# Designing a minibinder against the loops of a TatD family hydrolase

Target, a TatD family hydrolase from Armatimonadota: MFIDTHCHLNHERLRDDLQGCLERALAADVRKMIVVGYDGPSSEEALRLSLAHPGILYAAIGIHPHDATTWNDAIAARFRELARMDAVVAIGEIGLDFYRDLSPREQQYRAFEEQLRLAKELDLPVIIHCREAYEETLSVLAAHPLPGVMHCWGGTPEQAQRAASLGLALGFGGTLTFPSAQNVRDSAMCIAPEHLLLETDAPYLAPAPYRGRRNEPAFTRIVAEKLAGLRCLDLDQVASITTQNAYRLFPKLALPP

Starting binder, 63 residues: MKFPDVLGRLSPTDRFFFLYSMIEFMEDNGVDLSSISDEEIQKYFIKFLEEDNPELLKELKKQ

Predicted complex (target, then binder):
């Protein structure tokens, strides 16, 4: 089986096809999906979806760096309440985005660091967003040691080894298949197998040959096939490795619904 | 084949994600979108199809 460790089934562009997405995912042997929040409302919706689909959908709750200015004590208190549910498996999506730079960097750091402290308080792993800020993000994470994943890995192989040395997993999605993304493939080939996770980031970043179309969790299987080829593994080996890694990082995925 | 003509042949959902992905592709290639010419857009459109979406390119050539 496969696990999509990062998707946005809470996104409006997937809403009207949610049941279809789930049916195709299960037919592709993608049997568990982490629906990731990025602000207050989307975090609430991720939980609602997970409760409506027990044993299939799980939630991560968090404030994305694009929305860092909305982080406050009231949202933190709300997230503590939501995290009481077993369906909440992680704090995320959190981190830094210096490419779009849609919030002041001081507020991005504040939201990131406070959510790392919240995750430690709640004994939950973290799901990390990073764009054009790998050195800065790894520096913060070194100061806040936690189980976590660098979602949608886009750094260099050297940075991948540094993330792995901090105990972080790396999330590989559709970009693994993009001709221009040799750094992503080199990273996936150079790190130890226990750091490998699969994801889609649906509805974004559909893998080849579907690039330019809406992504969906079923395409986790396409990413797995690409990873299998790169590492000279069969598909069942990739499924076993990445699913074991996902259960180790997100232990609540193994709980009975 | 011309960029605007291909967009018109896509469903609304496919058109949205095609545009999103093409923008990401151009940015990944270091393109400054604030100064890009029509000729450069067309050039990167063809490059995007050839490199990252060859099945769509194949379908478009049949028509």

The site consisted mostly of target loops: R13, the stretch around P179, and the segment from P203 to R214, with Y99, R100 and R131 nearby. The binder faced it with helices 2, 3 and 4. All structures and affinities here were predicted, with no experimental measurements behind them. Each mutant was built on and compared with the reference, meaning the best design up to that point, beginning with the starting binder.

## Helix 2 and its neighbours on helix 3

F17K+F25L changed two aromatics on binder helix 2. F17 had rested against target R13, P203, Y204, R213 and R214, and F25 against target R211. Predicted affinity was much lower, and the model could not place the binder reliably. A lysine among arginines probably brought repulsion while giving up the ring's packing, although F25L may have contributed.

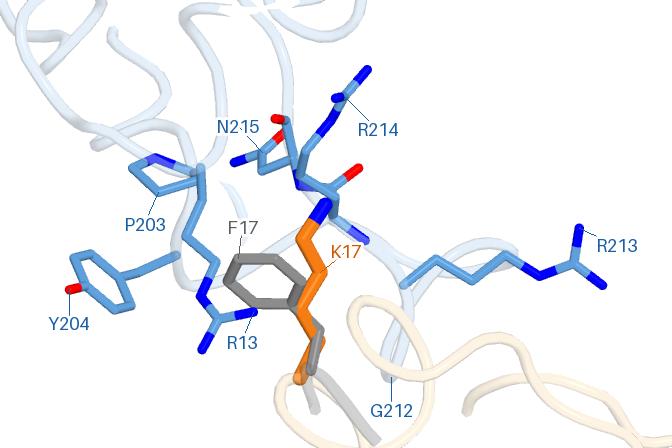
F17K laid onto the reference pose near target R13, Y204, R213 and R214, with the old side chain in gray, the new one in orange and target residues in blue. The close-ups each come from a single predicted structure, whose polar contacts are dashed; the text counts only contacts that most of the models share.

In F18L+S21F, the starting point was a binder F18 that lay against target G212 and shared a backbone hydrogen bond with it, while S21 only grazed R211 and G212. The pair lowered predicted affinity and left the binding mode uncertain. Leucine keeps the same backbone groups, so crowding by a ring at 21 seems a plausible cause, but lost F18 packing could also matter.

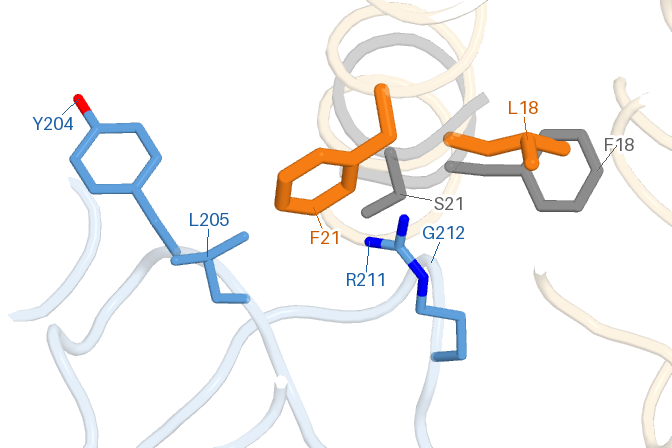
F18L+S21F beside target Y204, L205, R211 and G212.

F17I+E24I replaced the F17 ring along with binder E24, which formed salt bridges with target R100 and R131. Affinity was predicted to be lower, with no dependable complex to inspect. Isoleucine is greasy, but it probably offered neither a flat face for the arginines around 17 nor a polar partner for those near 24.

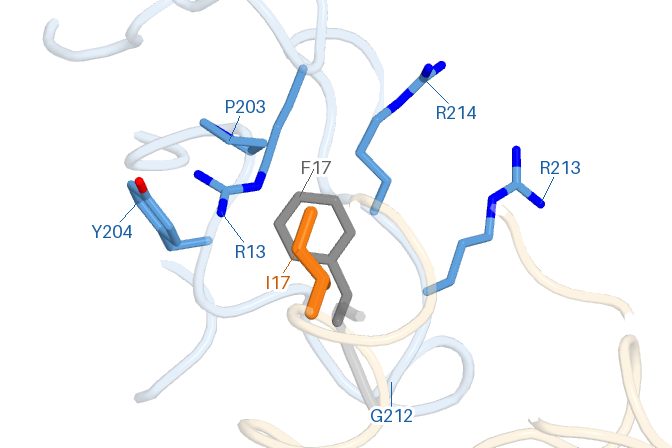
F17I among target R13, P203, Y204, R213 and R214.

S21N+D52L combined the lightly engaged S21 with D52 on binder helix 3, which sat against target P179 and R211 and paired with the charge of R211. This mutant had lower predicted affinity and no well-defined placement. Leucine cannot hydrogen bond to an arginine through its side chain, and asparagine may have been too large at 21.

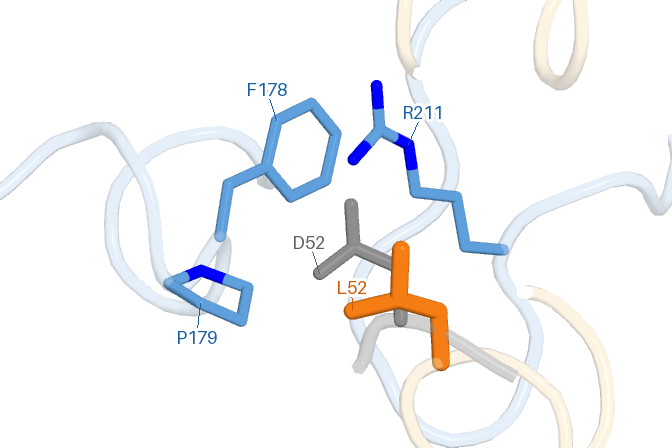
D52L next to target F178, P179 and R211.

E24K+E51R reversed two binder charges: E24, the partner of target R100 and R131, and E51, which just brushed target P179. Predicted affinity came out lower, and the docking was unreliable. Adding positive charge opposite an arginine-rich surface was the likely problem.

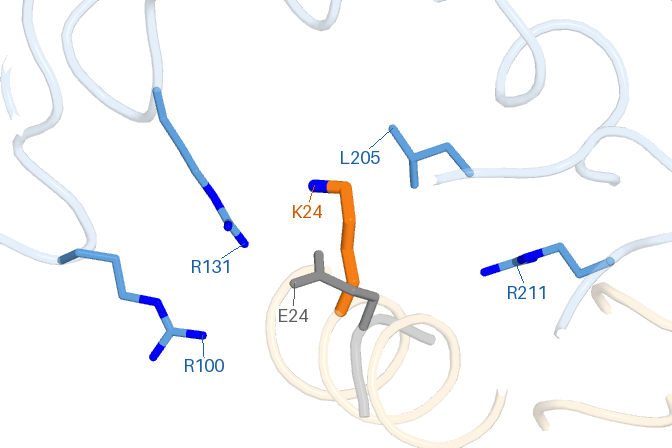
E24K with target R100, R131, L205 and R211.

F17W+E51R put a larger ring where F17 met target R13, Y204 and their neighbours, and again replaced the peripheral E51. The prediction was for lower affinity, without a trustworthy pose. Tryptophan may not have fitted the space, but E51R was never tested alone and could have been responsible.

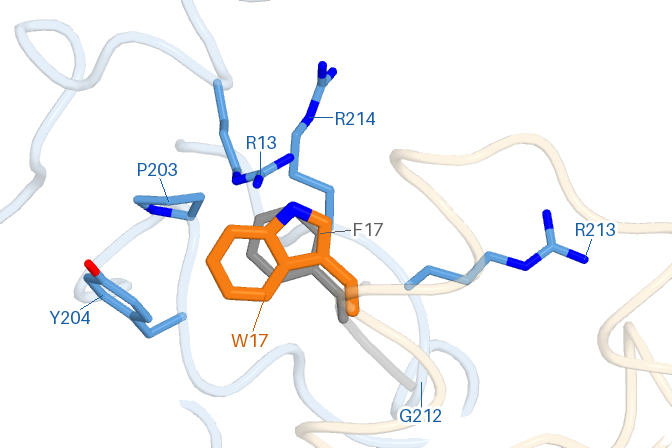
F17W amid target R13, P203, Y204, R213 and R214.

T13Q+D52E altered binder T13, which leaned on target R214, and lengthened the acid that paired with target R211. Predicted affinity was essentially unchanged, so the substitutions were not kept. E52 preserved the salt bridge and the packing on P179 and R211, while Q13 only skimmed target R13 and R214. Position 52 apparently had room for a slightly longer polar side chain.

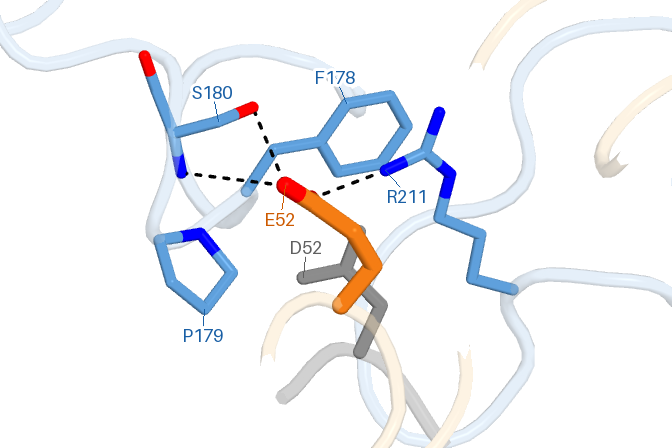
D52E beside target F178, P179, S180 and R211.

D14N+F16I+F48W spanned binder helices 2 and 3. D14 had made glancing contact with target G212 and R213, F16 had packed against target R13, and F48 against R211. Together they gave lower predicted affinity and an unresolved binding mode. Removing an acid and reshaping two aromatic contacts could each have cost something, and the effects could not be separated.

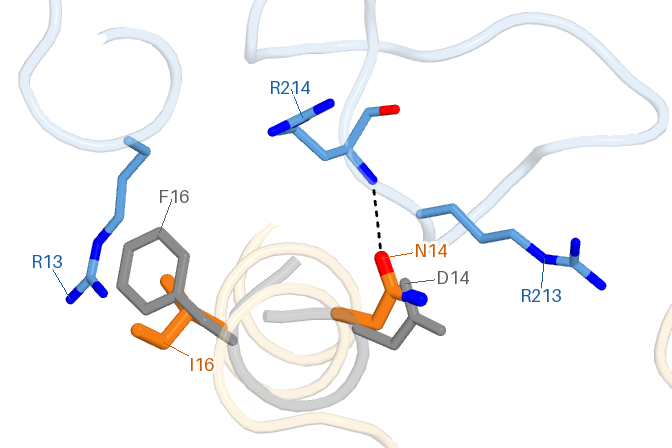
D14N and F16I near target R13, R213 and R214.

## Around target R211 and P209

F48I+D52R replaced two binder neighbours of target R211: the ring that lay against it and the acid that paired with it. Predicted affinity fell much lower, and no convincing complex emerged. R211 probably lost an aromatic surface just as its opposite charge became a like one.

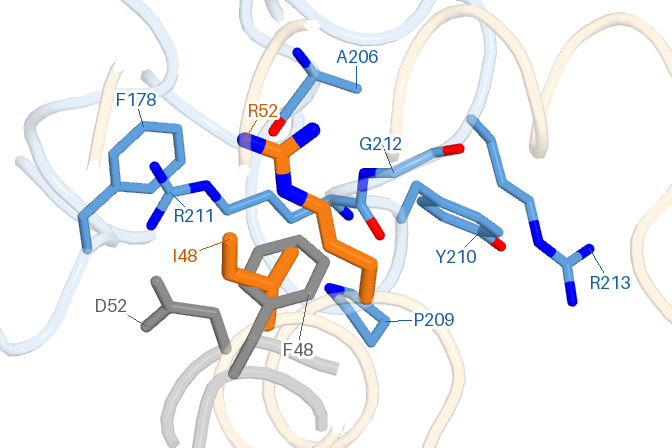
F48I+D52R laid onto the reference pose by target F178, P209, Y210 and R211.

D28E+E55V changed D28 on binder helix 2, at the fringe of target S180 and R211, and E55 on helix 4, which rested on target P209. Predicted affinity was higher, and this mutant became the reference. E28 hydrogen bonded to S180 and formed a salt bridge with R211. V55 packed against both P209 and Y210, as did binder N53. The extra methylene at 28 seemingly supplied the missing reach, and valine suited the proline and tyrosine rings, so either substitution could have helped.

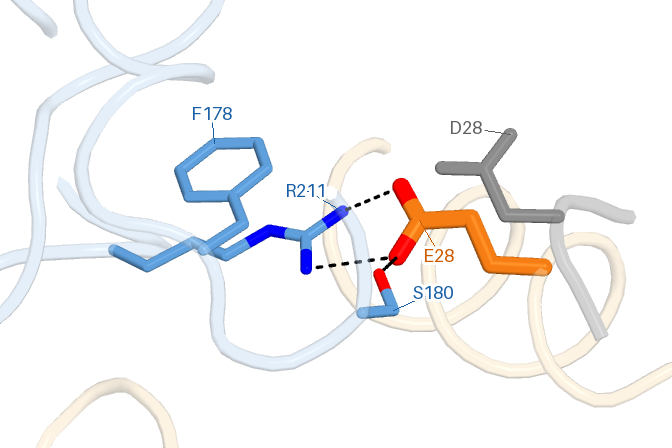
D28E facing target F178, S180 and R211.

D14N+E28P neutralized binder D14, now marginally touching target G212 and R214, and replaced the new partner of S180 and R211. The result was a much lower predicted affinity with no settled pose. Proline removes the carboxylate and tends to disrupt helices, making it the likelier culprit, though D14N was never examined alone.

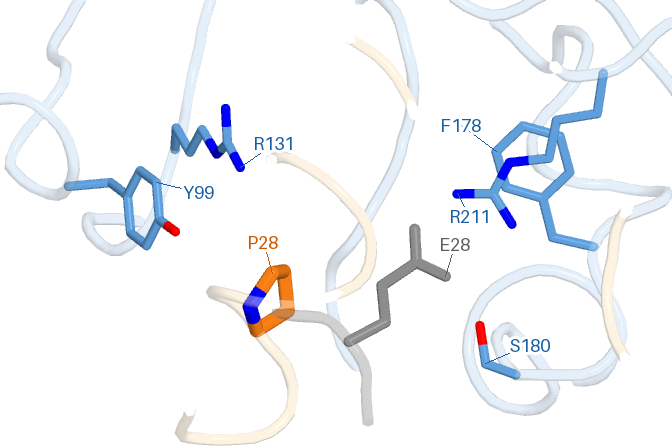
E28P near target R131, F178, S180 and R211.

T13R+F16L+D52N involved binder T13 on target R214, F16 on target R13, and D52, which by now held R211 through a backbone hydrogen bond as well as the salt bridge. Affinity was computed to be lower. The binder's new R13 paired with target D16 but sat close to the like charge of R214. L16 still touched target R13, and N52 traded the salt bridge for a hydrogen bond. Elsewhere, binder S21 gained a hydrogen bond to the G212 backbone and E28 packed on S180, while Y20 left Y204 and E24 lost R100 and R131. Repulsion at 13 was one plausible cause among these many shifts.

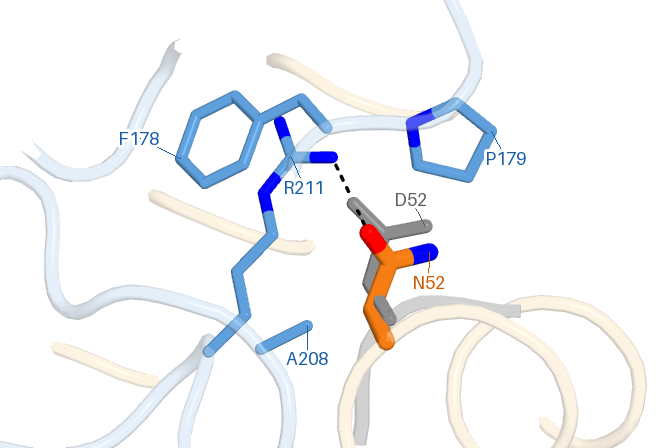
D52N with target F178, P179, A208 and R211.

D52W+P54L placed a bulky ring at the D52 contact with target P179 and R211, and replaced binder P54, which lay on target P209. Predicted affinity was far lower, and the binder had no reliable position. Tryptophan may have crowded the loop while removing a polar partner for R211. Losing a proline at the start of helix 4 could also have unsettled the binder's shape.

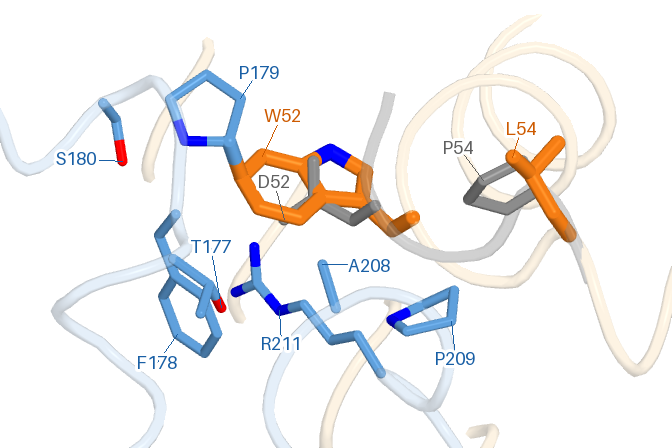
D52W+P54L by target F178, P179, P209 and R211.

D52Q+N53S changed the same aspartate and the adjoining binder loop residue, N53, which packed against target P209, Y210 and R211 and hydrogen bonded to the R211 backbone. This pair gave higher predicted affinity and was adopted as the reference. Q52 kept the packing and backbone bond, with a hydrogen bond to R211 replacing the salt bridge. S53 kept only its bond to the R211 backbone. Binder E28 gained packing on S180, but E24 lost R100 and R131, and E27 lost its hydrogen bond to Y99. These contacts did not readily explain the gain, though they suggested that a charge at 52 was dispensable.

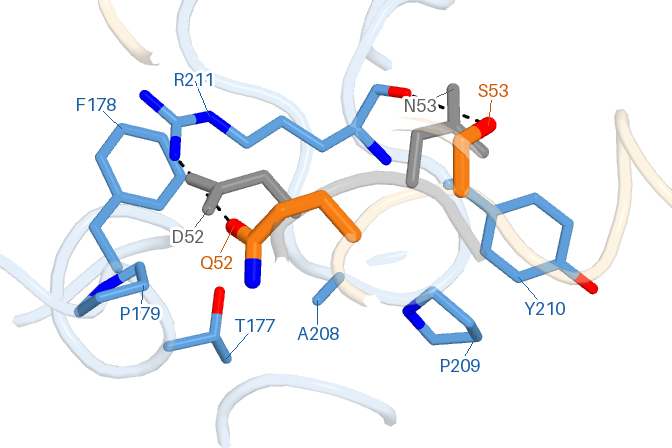
D52Q+N53S against target P179, P209, Y210 and R211.

## Along the target loop from P209 to R214

S21G+S53N removed the binder S21 side chain, now hydrogen bonded to the backbone of target G212, and restored asparagine where S53 bonded to the R211 backbone. Predicted affinity was higher again, and the reference took on both substitutions. N53 kept that bond and recovered packing on P209 and Y210. G21 scarcely touched R211, and binder E59 lost its salt bridge to R213. The recovered packing may account for the gain. A need for space at 21 would also fit, given the earlier results with phenylalanine and asparagine.

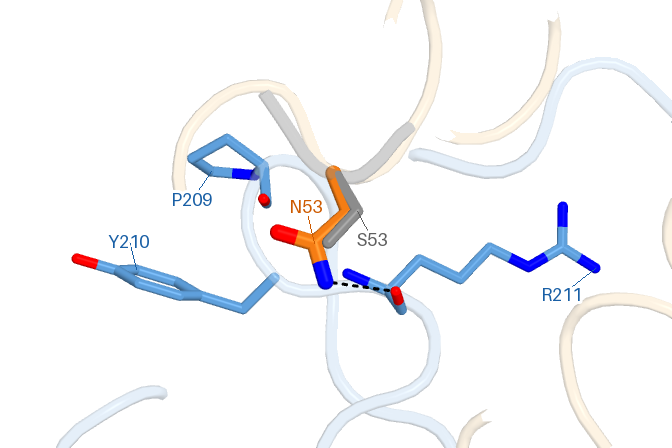
S53N beside target P209, Y210 and R211.

E28Q+N53R neutralized binder E28, which engaged target S180 and R211, and replaced N53 at its contact with P209, Y210 and the R211 backbone. The mutant's predicted affinity was much lower, and its placement was uncertain. Both substitutions made the surroundings of R211 more positive, and arginine was probably too long for a spot that had accepted serine and asparagine.

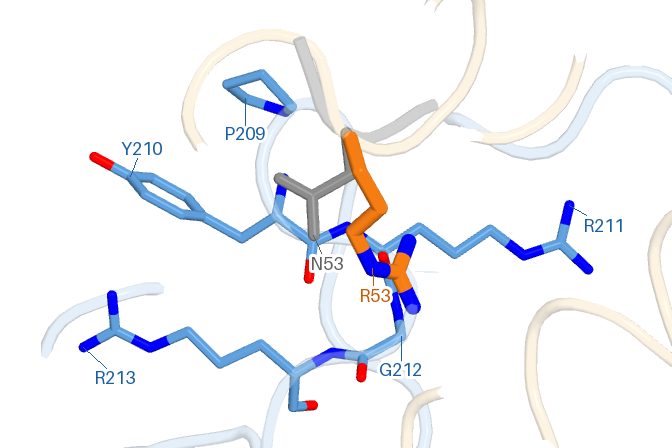
N53R laid onto the reference pose near target P209, Y210, R211 and R213.

T13E+E24Q+S34K changed binder T13 on target R214, E24, which by then formed a salt bridge with R211, and S34, a loop residue with no consistent target contact. Predicted affinity was higher, making this the new reference. E13 formed a salt bridge with R214, Q24 hydrogen bonded to R211, and K34 still made no steady contact. Charge pairing at 13 was a plausible source of the gain, since the mutant with glutamine there had been level and the one with arginine lower. None of the three substitutions was isolated, however.

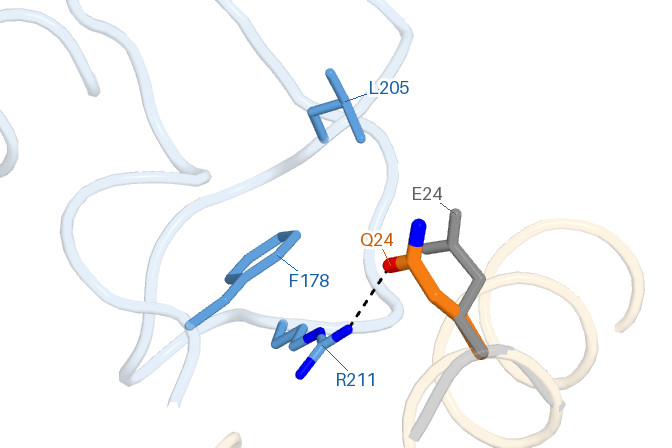
E24Q next to target F178, L205 and R211.

## The whole interface

The T13E+E24Q+S34K mutant was the best design overall, with a confidently modelled interface and much higher predicted affinity than the start. It carried T13E+S21G+E24Q+D28E+S34K+D52Q+E55V, with N53 back in place.

Final binder: MKFPDVLGRLSPEDRFFFLYGMIQFMEENGVDLKSISDEEIQKYFIKFLEEQNPVLLKELKKQ

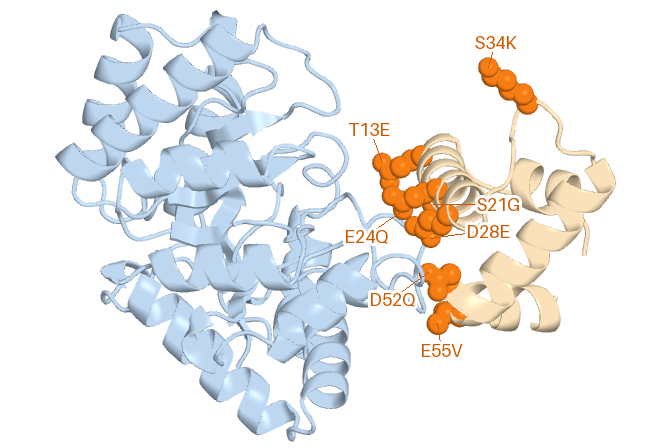
The final complex, with the target in pale blue, the binder in pale orange and side chains differing from the start as orange spheres.

Every mutant changed several residues, so preferences at single positions remain inferences. The predictions favored surrounding target R211 with complementary groups: a long acid at binder 28 that also reached S180, the F48 ring, and polar side chains at 24 and 52, where glutamine served well. Backbone hydrogen bonds from binder F18 to target G212 and from Q52 to R211 held the same loop, as did the bond from N53 to the R211 backbone.

On one side, the predictions favored keeping F17 among target R13, P203, Y204, R213 and R214, keeping F16 against R13, and placing an acid at 13 opposite R214. On the other, they favored compact residues, N53, P54 and V55, against target P209 and Y210. Position 21 appeared to need a very small residue.

The patterns associated with lower predicted affinity were positive charge facing the target's arginines, replacement of the interface phenylalanines, larger side chains at 21, hydrophobic ones at 24 or 52, and loss of the acid at 28, whether to glutamine or to proline.